A tryptophan on a short helix is the landmark of this site on the CpXC domain-containing protein from Actinomycetes, the target of an 86-residue minibinder. All structures and outcomes here are computed, with nothing measured experimentally.

Target: MKIRCACGNLVRDQTDFIPYKARVIADQDWSDALDALDADQLWSLSRTMWQCTECGRLFIEDHDDRLRVFAPDSPAAPSDLLRSVHRDAWKRPLVGHWRTWTSASDGPPGELWWGIGVADEGMEDFDRWEDLERRYYEVFERLRGGGLLRSAFLRRGGDMVHEWPSP

Starting binder: GIPPFAHILYLEVELEEEGDRLIFNVDLQLEGVPKPIIMKLEVEKGNLSESEIFEKLREQVKERFPGYEHIIDNIMRIVKYLYVNR

Modelled complex:
């Protein structure tokens, strides 16, 4: 999913582990959340919130699954409110994908993502496969060597070019 | 198989509209599942209300992912967004 913020930024939600996305649980439901028997029960008690990384606007699903928007009252508002409590130590997926069925008007076909913070590098677009492939392995080795990698894949359309950990 | 809670590593949905027919192309990559899941959701708009359209599409997703509410909800969120902004 892609949310076009009023500031012009595109808030992308195509994966789990996005550092500007969170699940919200009402305080009235907190004891039910602690008593949840499985992940689906916990999921059902919660709603999704996103924050624009450029302007800090908050987007939350209401009880009717409509997107509601709240703008900060100051231009100096932080844009990293939904970031992991682990900060830079959180283990992140690395996702590399070359799209073959997306409309050309949706921007470059190549995408590399490893968890963007507000001031953090972690999302890059590519017009050439060779640049995506080279950059993927550079980031893969950096994250793996630093102990920061949770999982990784590189796909070209339906073809899995690389996957870690291996099956 | 799919683990009881499989994290979404990639999800893209694209809407194609052919007259009265809506087609949602889904590309999904789950953590721990090597093969990507590529599927189509289809509905004829006809005289259906918006909520009826979404219910028919949700049933197709649920048929593919029974018991995976987080996957169903994430797909349906994008479907609803694409429909409203078409």
């Amino acid at each position: 999913m892609k949310i076009r913020c009023a500031c012009g930024n595109l808030v992308r939600d195509q994966t789990d582990f996005i550092p500007y996305k969170a699940r919200v649980i009402a305080d009235q439901d907190w004891s039910d959340a602690l008593d949840a028997l499985d992940a689906d029960q916990l999921w059902s008690l919660s709603r999704t919130m996103w924050q624009c990384t450029e302007c800090g606007r908050l987007f939350i699903e209401d009880h009717d699954d409509r997107l509601r928007v709240f703008a900060p009252d100051s231009p100096a508002a932080p844009s990293d409110l939904l970031r992991s409590v682990h900060r830079d130590a959180w283990k992140r997926p690395l996702v590399g994908h070359w799209r073959t069925w997306t409309s050309a008007s949706d921007g470059p076909p190549g995408e590399l993502w490893w968890g963007i913070g507000v001031a953090d590098e972690g999302m890059e677009d590519f017009d050439r496969w060779e640049d995506l492939e080279r950059r993927y392995y550079e980031v893969f080795e950096r994250l793996r060597g630093g102990g920061l990698l949770r999982s990784a894949f590189l796909r070209r359309g339906g073809d899995m070019v690389h996957e870690w950990p291996s099956p | 198989g799919i683990p009881p809670f499989a994290h979404i590593l990639y999800l893209e949905v694209e809407l194609e509209e052919e007259g009265d027919r809506l087609i949602f192309n889904v590309d999904l990559q789950l953590e721990g599942v090597p093969k990507p899941i590529i599927m189509k959701l289809e509905v004829e708009k006809g005289n259906l209300s918006e909520s009826e359209i979404f219910e028919k599409l949700r049933e197709q997703v649920k048929e593919r992912f029974p018991g995976y509410e987080h996957i169903i909800d994430n797909i349906m969120r994008i479907v609803k967004y694409l429909y409203v902004n078409r």

Each round is compared with the reference, the best design so far, which begins as the starting binder.

How does predicted affinity respond to Asp27Thr/Asp73Lys?

Result: Predicted affinity falls, and the pair is dropped. On the binder's second strand, Thr27 still touches target Trp101 but lacks the aspartate's salt bridge to Arg155. On its second helix, Lys73 leaves target Trp43 for the Ser46 backbone and Glu61. Either loss could account for the decline.

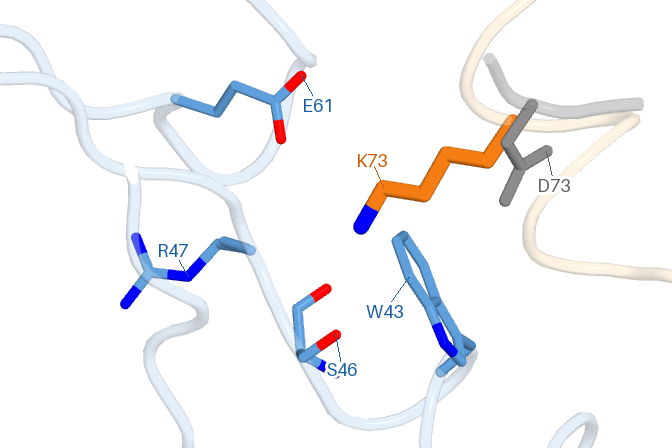
Asp73Lys is shown with the old side chain gray, the new one orange, and target residues including Trp43, Ser46 and Glu61 blue. Only one of the repeated predictions is pictured each time, with dashes for its possible hydrogen bonds; the text follows the consensus of the predictions, so the two can differ.

True or false: Glu63Lys/Glu69Lys weakens predicted binding?

Result: False; predicted binding barely shifts, and the reference stands. Position 63, on the binder's first helix, has no lasting target contact with either charge. Position 69, on the second, trades packing against target Asp40 for a backbone hydrogen bond to it and contact with Trp43.

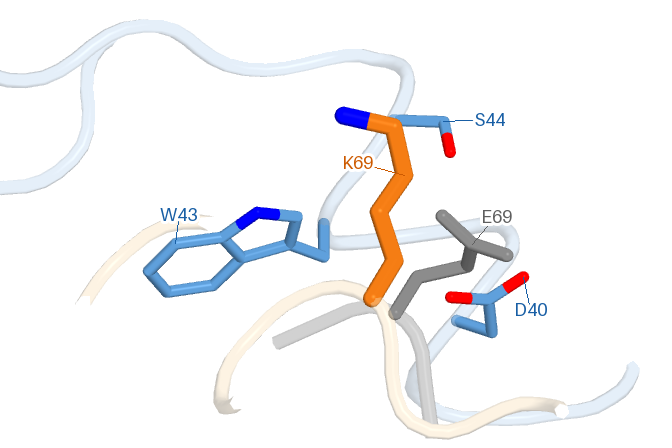
Glu69Lys is shown beside target Asp40, Trp43 and Ser44.

Would Tyr10Phe make a stronger or a weaker candidate?

Result: Neither; it is predicted to be equivalent and is not kept. This first-strand residue loses its hydrogen bond to target His97 but still rests against it, while binder Asp27 gains a hydrogen bond to target Thr100. The hydroxyl appears dispensable.

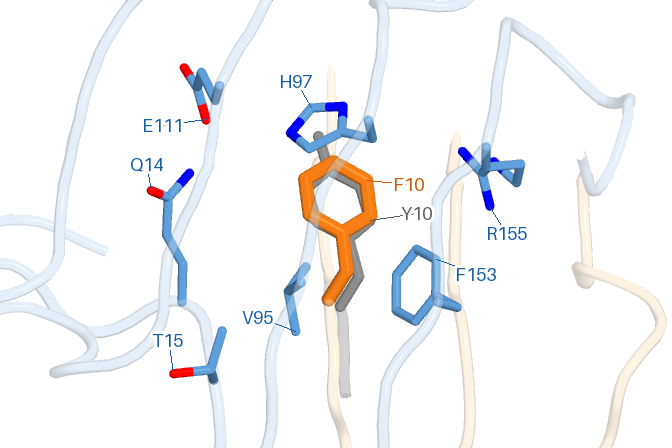
Tyr10Phe is shown near target Val95, His97 and Phe153.

In short, what is the expected effect of Leu11His?

Result: Binding is expected to stay about the same, so leucine remains. The first-strand histidine keeps the backbone pairing with target Gln14, packs against that residue and hydrogen-bonds to the Asp13 backbone. The contacts do not explain why these additions bring no benefit.

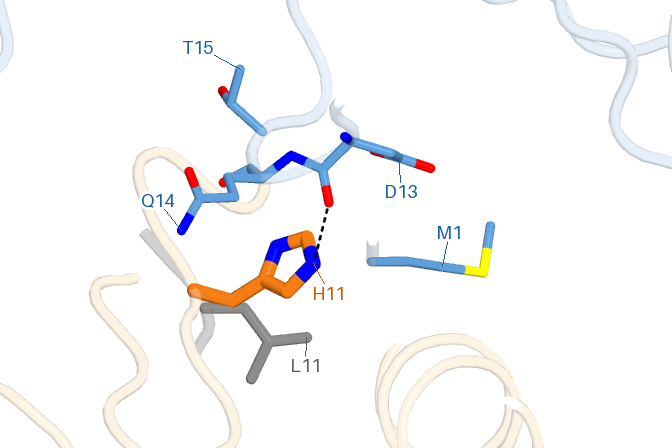
Leu11His is shown beside target Asp13, Gln14 and Thr15.

What happens to predicted affinity with Tyr10Gln?

Result: Predicted affinity holds steady, as does the reference. Glutamine preserves both the packing and the hydrogen bond with target His97, and adds a hydrogen bond to Arg155. Binder position 10 apparently does not require an aromatic ring.

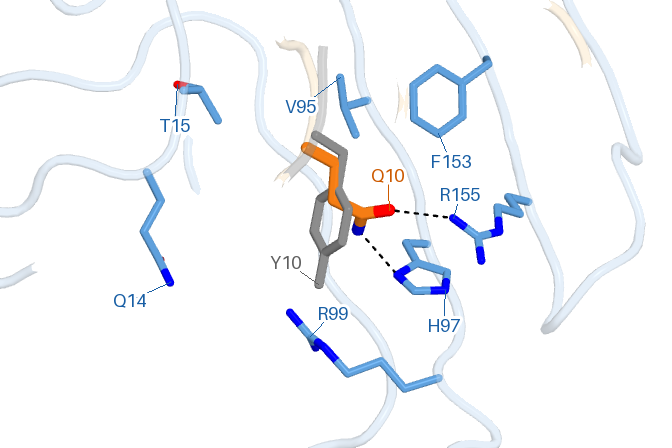
Tyr10Gln is shown near target His97 and Arg155.

True or false: Glu14Met/Tyr81Trp weakens predicted binding?

Result: False; predicted binding strengthens, and this variant becomes the reference. Met14, on the binder's first strand, lies against target Trp101 as glutamate does. Trp81, on its second helix, retains tyrosine's contacts with target Met1 and Lys2, including a hydrogen bond to the Lys2 backbone. Binder Leu11 loses its backbone pairing with target Gln14. More nonpolar surface against the same partners may explain the gain, but neither change is tested alone.

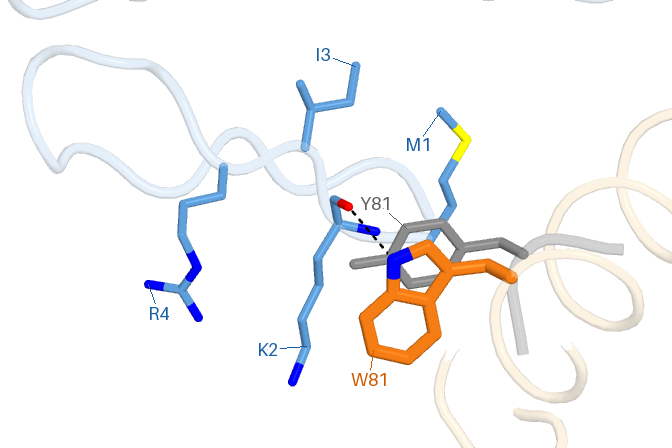
Tyr81Trp is shown beside target Met1 and Lys2.

Would Leu9Thr/Tyr10Asp be a stronger or a weaker candidate?

Result: Weaker, the prediction suggests, so it is set aside. On the binder's first strand, Leu9 touches target Phe17, Pro93 and Phe153, whereas threonine reaches only Phe153. Binder Asp10 hydrogen-bonds to target His97 but no longer packs against it. Small polar residues probably cover this largely nonpolar patch poorly, and a new salt bridge from binder Glu12 to target Arg99 does not compensate.

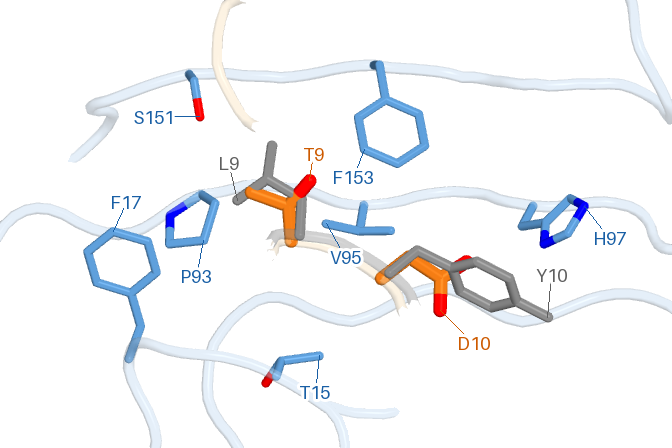
Leu9Thr/Tyr10Asp is shown among target Phe17, Pro93, His97 and Phe153.

Briefly, what should be expected of Gln29Leu?

Result: It is expected to diminish binding, and glutamine stays. Both side chains meet target Phe153 from the second strand, but leucine cannot hydrogen-bond to Arg155. That polar link may matter, although other contacts also disappear, including binder Leu9 with target Phe17.

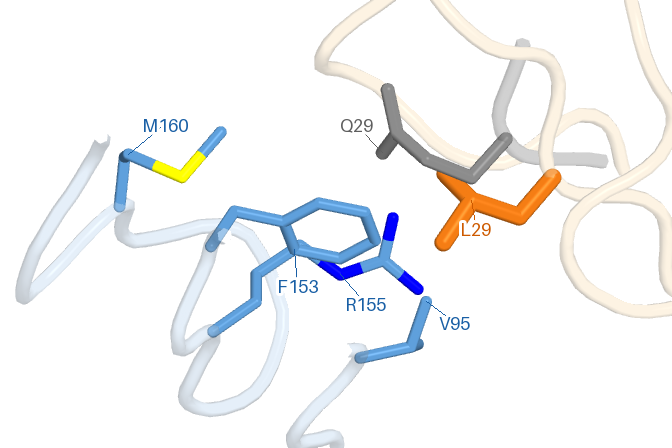
Gln29Leu is shown beside target Phe153 and Arg155.

How does Asp73Leu/Arg77Glu affect predicted affinity?

Result: Predicted affinity is about level, and the pair is not adopted. On the binder's second helix, Leu73 stays against target Trp43 without aspartate's hydrogen bond. Replacing binder Arg77 removes salt bridges to target Asp13 and Glu61, a hydrogen bond to Thr48 and packing with Trp50, and puts a negative charge near Glu61. Leucine's nonpolar surface or relief of repulsion from target Arg23 might offset this, but the contacts leave the tolerance largely unexplained.

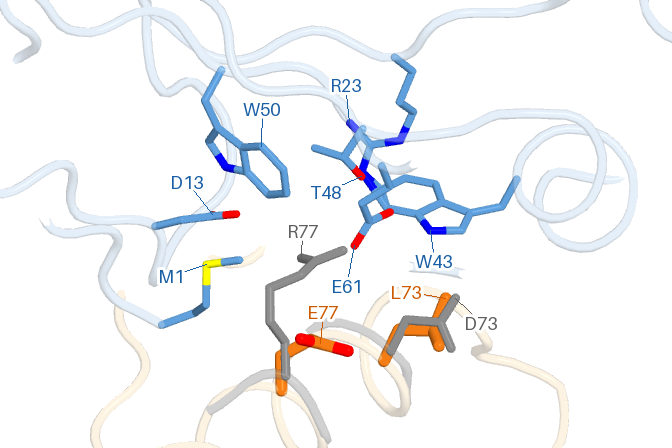
Asp73Leu/Arg77Glu is shown among target Asp13, Arg23, Trp43, Trp50 and Glu61.

True or false: His7Asn makes for weaker predicted binding?

Result: False; modelled binding hardly moves, and histidine is retained. In this binder loop, asparagine keeps contact with target Phe17 but gives up the packing and hydrogen bond with Asp16. Those interactions seem to contribute little on balance.

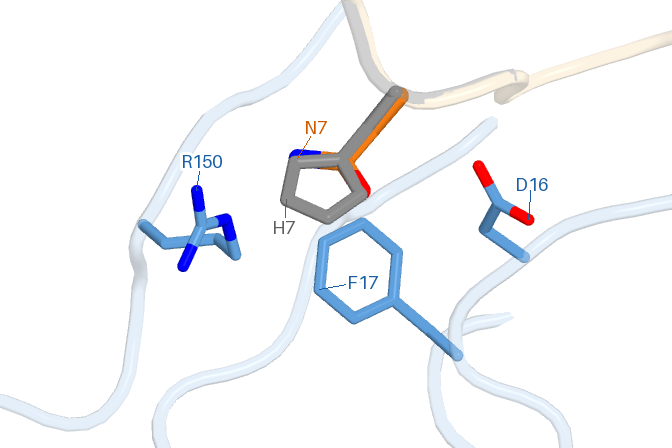
His7Asn is shown beside target Asp16 and Phe17.

Is His70Asn a stronger or a weaker candidate?

Result: Weaker, by prediction, so the reference is unchanged. Both residues touch target Trp43 from the binder's second helix. The smaller asparagine may cover the indole ring less well, though the contacts do not settle the cause.

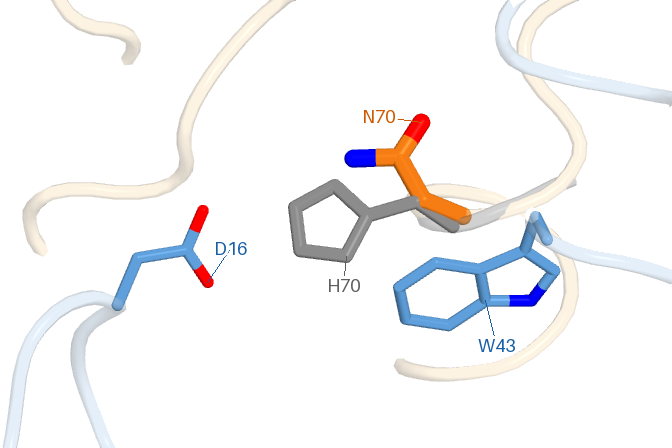
His70Asn is shown near target Asp16 and Trp43.

What is the expected effect of Glu31Ser?

Result: It is expected to diminish binding greatly and is discarded. From a binder loop, Glu31 forms a salt bridge with target Arg150 and a hydrogen bond with Ser151, packing against both. Short, uncharged serine makes no stable target contact, which suggests that glutamate's reach and charge anchor this loop.

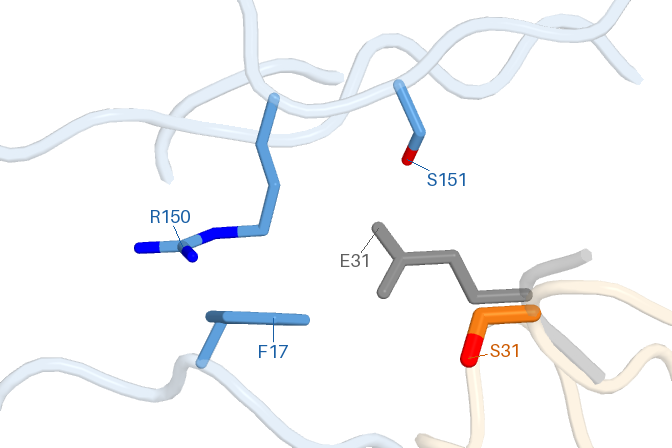
Glu31Ser is shown near target Arg150 and Ser151.

What does Tyr10Ile do to predicted affinity?

Result: Predicted affinity rises, and Ile10 joins Met14 and Trp81 in the reference. Isoleucine gives up the hydrogen bond to target His97 but nestles against Val95, His97 and Phe153. Nearby, binder Leu9 reaches target Val95, and binder Glu12 forms a salt bridge with target Arg99. Since phenylalanine and glutamine bring no gain here, a compact, branched nonpolar shape seems to be what fits.

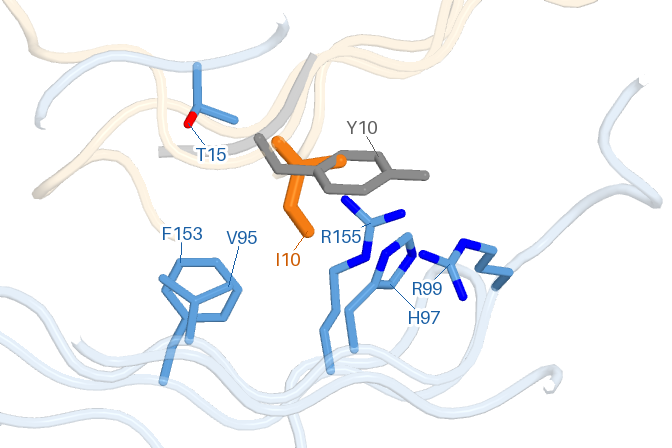
Tyr10Ile is shown among target Val95, His97 and Phe153.

True or false: His70Lys weakens predicted binding?

Result: False; predicted binding grows stronger, and Lys70 enters the reference. Lysine maintains contact with target Trp43 and adds a salt bridge to Asp16 and a backbone hydrogen bond to Asp40. Elsewhere, binder Pro4 pairs with the backbone of target Ala39, and binder Phe5 extends to target Leu37 and Asp38. Unlike asparagine, lysine can plausibly lay a long hydrocarbon stem along the indole while carrying a positive charge to the aspartate.

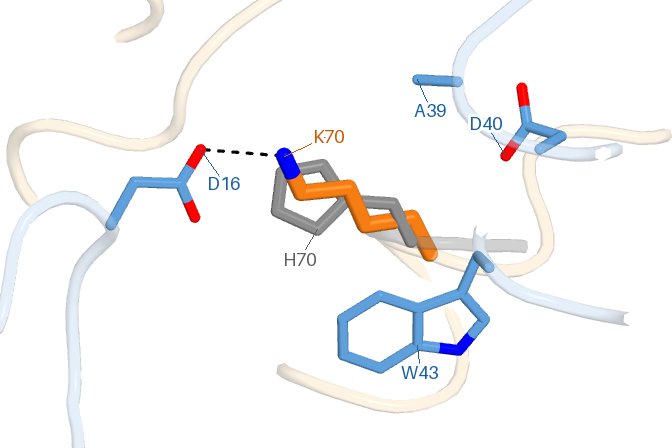
His70Lys is shown among target Asp16, Asp40 and Trp43.

Would Phe5Ile/Asp27Thr make a stronger or a weaker candidate?

Result: Far weaker, according to the prediction, and the pair is rejected. In the binder's opening loop, Phe5 spans target Leu37, Asp38 and Ala39, while isoleucine reaches only Ala39, and binder Pro4 loses its backbone pairing. Binder Thr27 forfeits the salt bridge to target Arg155 and the hydrogen bond to Thr100, and merely grazes Trp101. Both rounds containing Asp27Thr fare worse, which casts suspicion on it without isolating its effect.

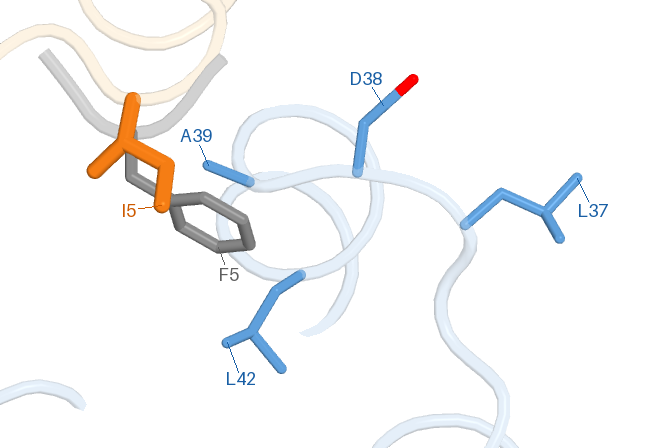
Phe5Ile is shown beside target Leu37, Asp38 and Ala39.

The best design overall carries Tyr10Ile/Glu14Met/His70Lys/Tyr81Trp. It is predicted to bind far better than the starting binder, and its interface is modelled with confidence.

Final binder: GIPPFAHILILEVMLEEEGDRLIFNVDLQLEGVPKPIIMKLEVEKGNLSESEIFEKLREQVKERFPGYEKIIDNIMRIVKWLYVNR

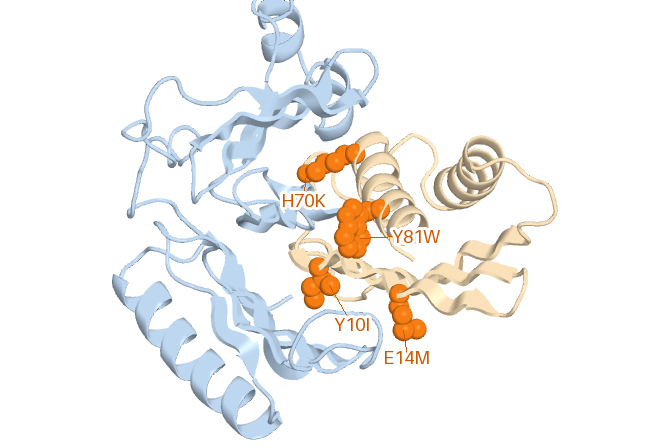
The final complex is shown with the target pale blue, the binder pale orange and the side chains that differ from the start as orange spheres.

What, then, does this target want from a binder?

The predictions favor nonpolar side chains on the binder's first strand: leucine at 9 against target Phe17, Pro93 and Phe153, and isoleucine at 10 against Val95, His97 and Phe153. Beside this patch they favor polar partners for the target's arginines, most clearly glutamate at 31 for Arg150, along with glutamine at 29 and probably aspartate at 27 for Arg155. At binder position 70 they prefer a long, positive side chain that meets both target Trp43 and Asp16. Binder Met14 and Trp81, facing target Trp101 and the target's N-terminus respectively, are supported as a pair, and an aromatic ring at binder position 5 is probably worth keeping.

The predictions argue against shortening binder residues 31 or 70, removing the amide at 29, or making 9 and 10 both small and polar. They tolerate the changes tried at 7, 11, 63 and 69, and the paired Asp73Leu/Arg77Glu, a reminder that gaining or losing a modelled contact need not move predicted affinity.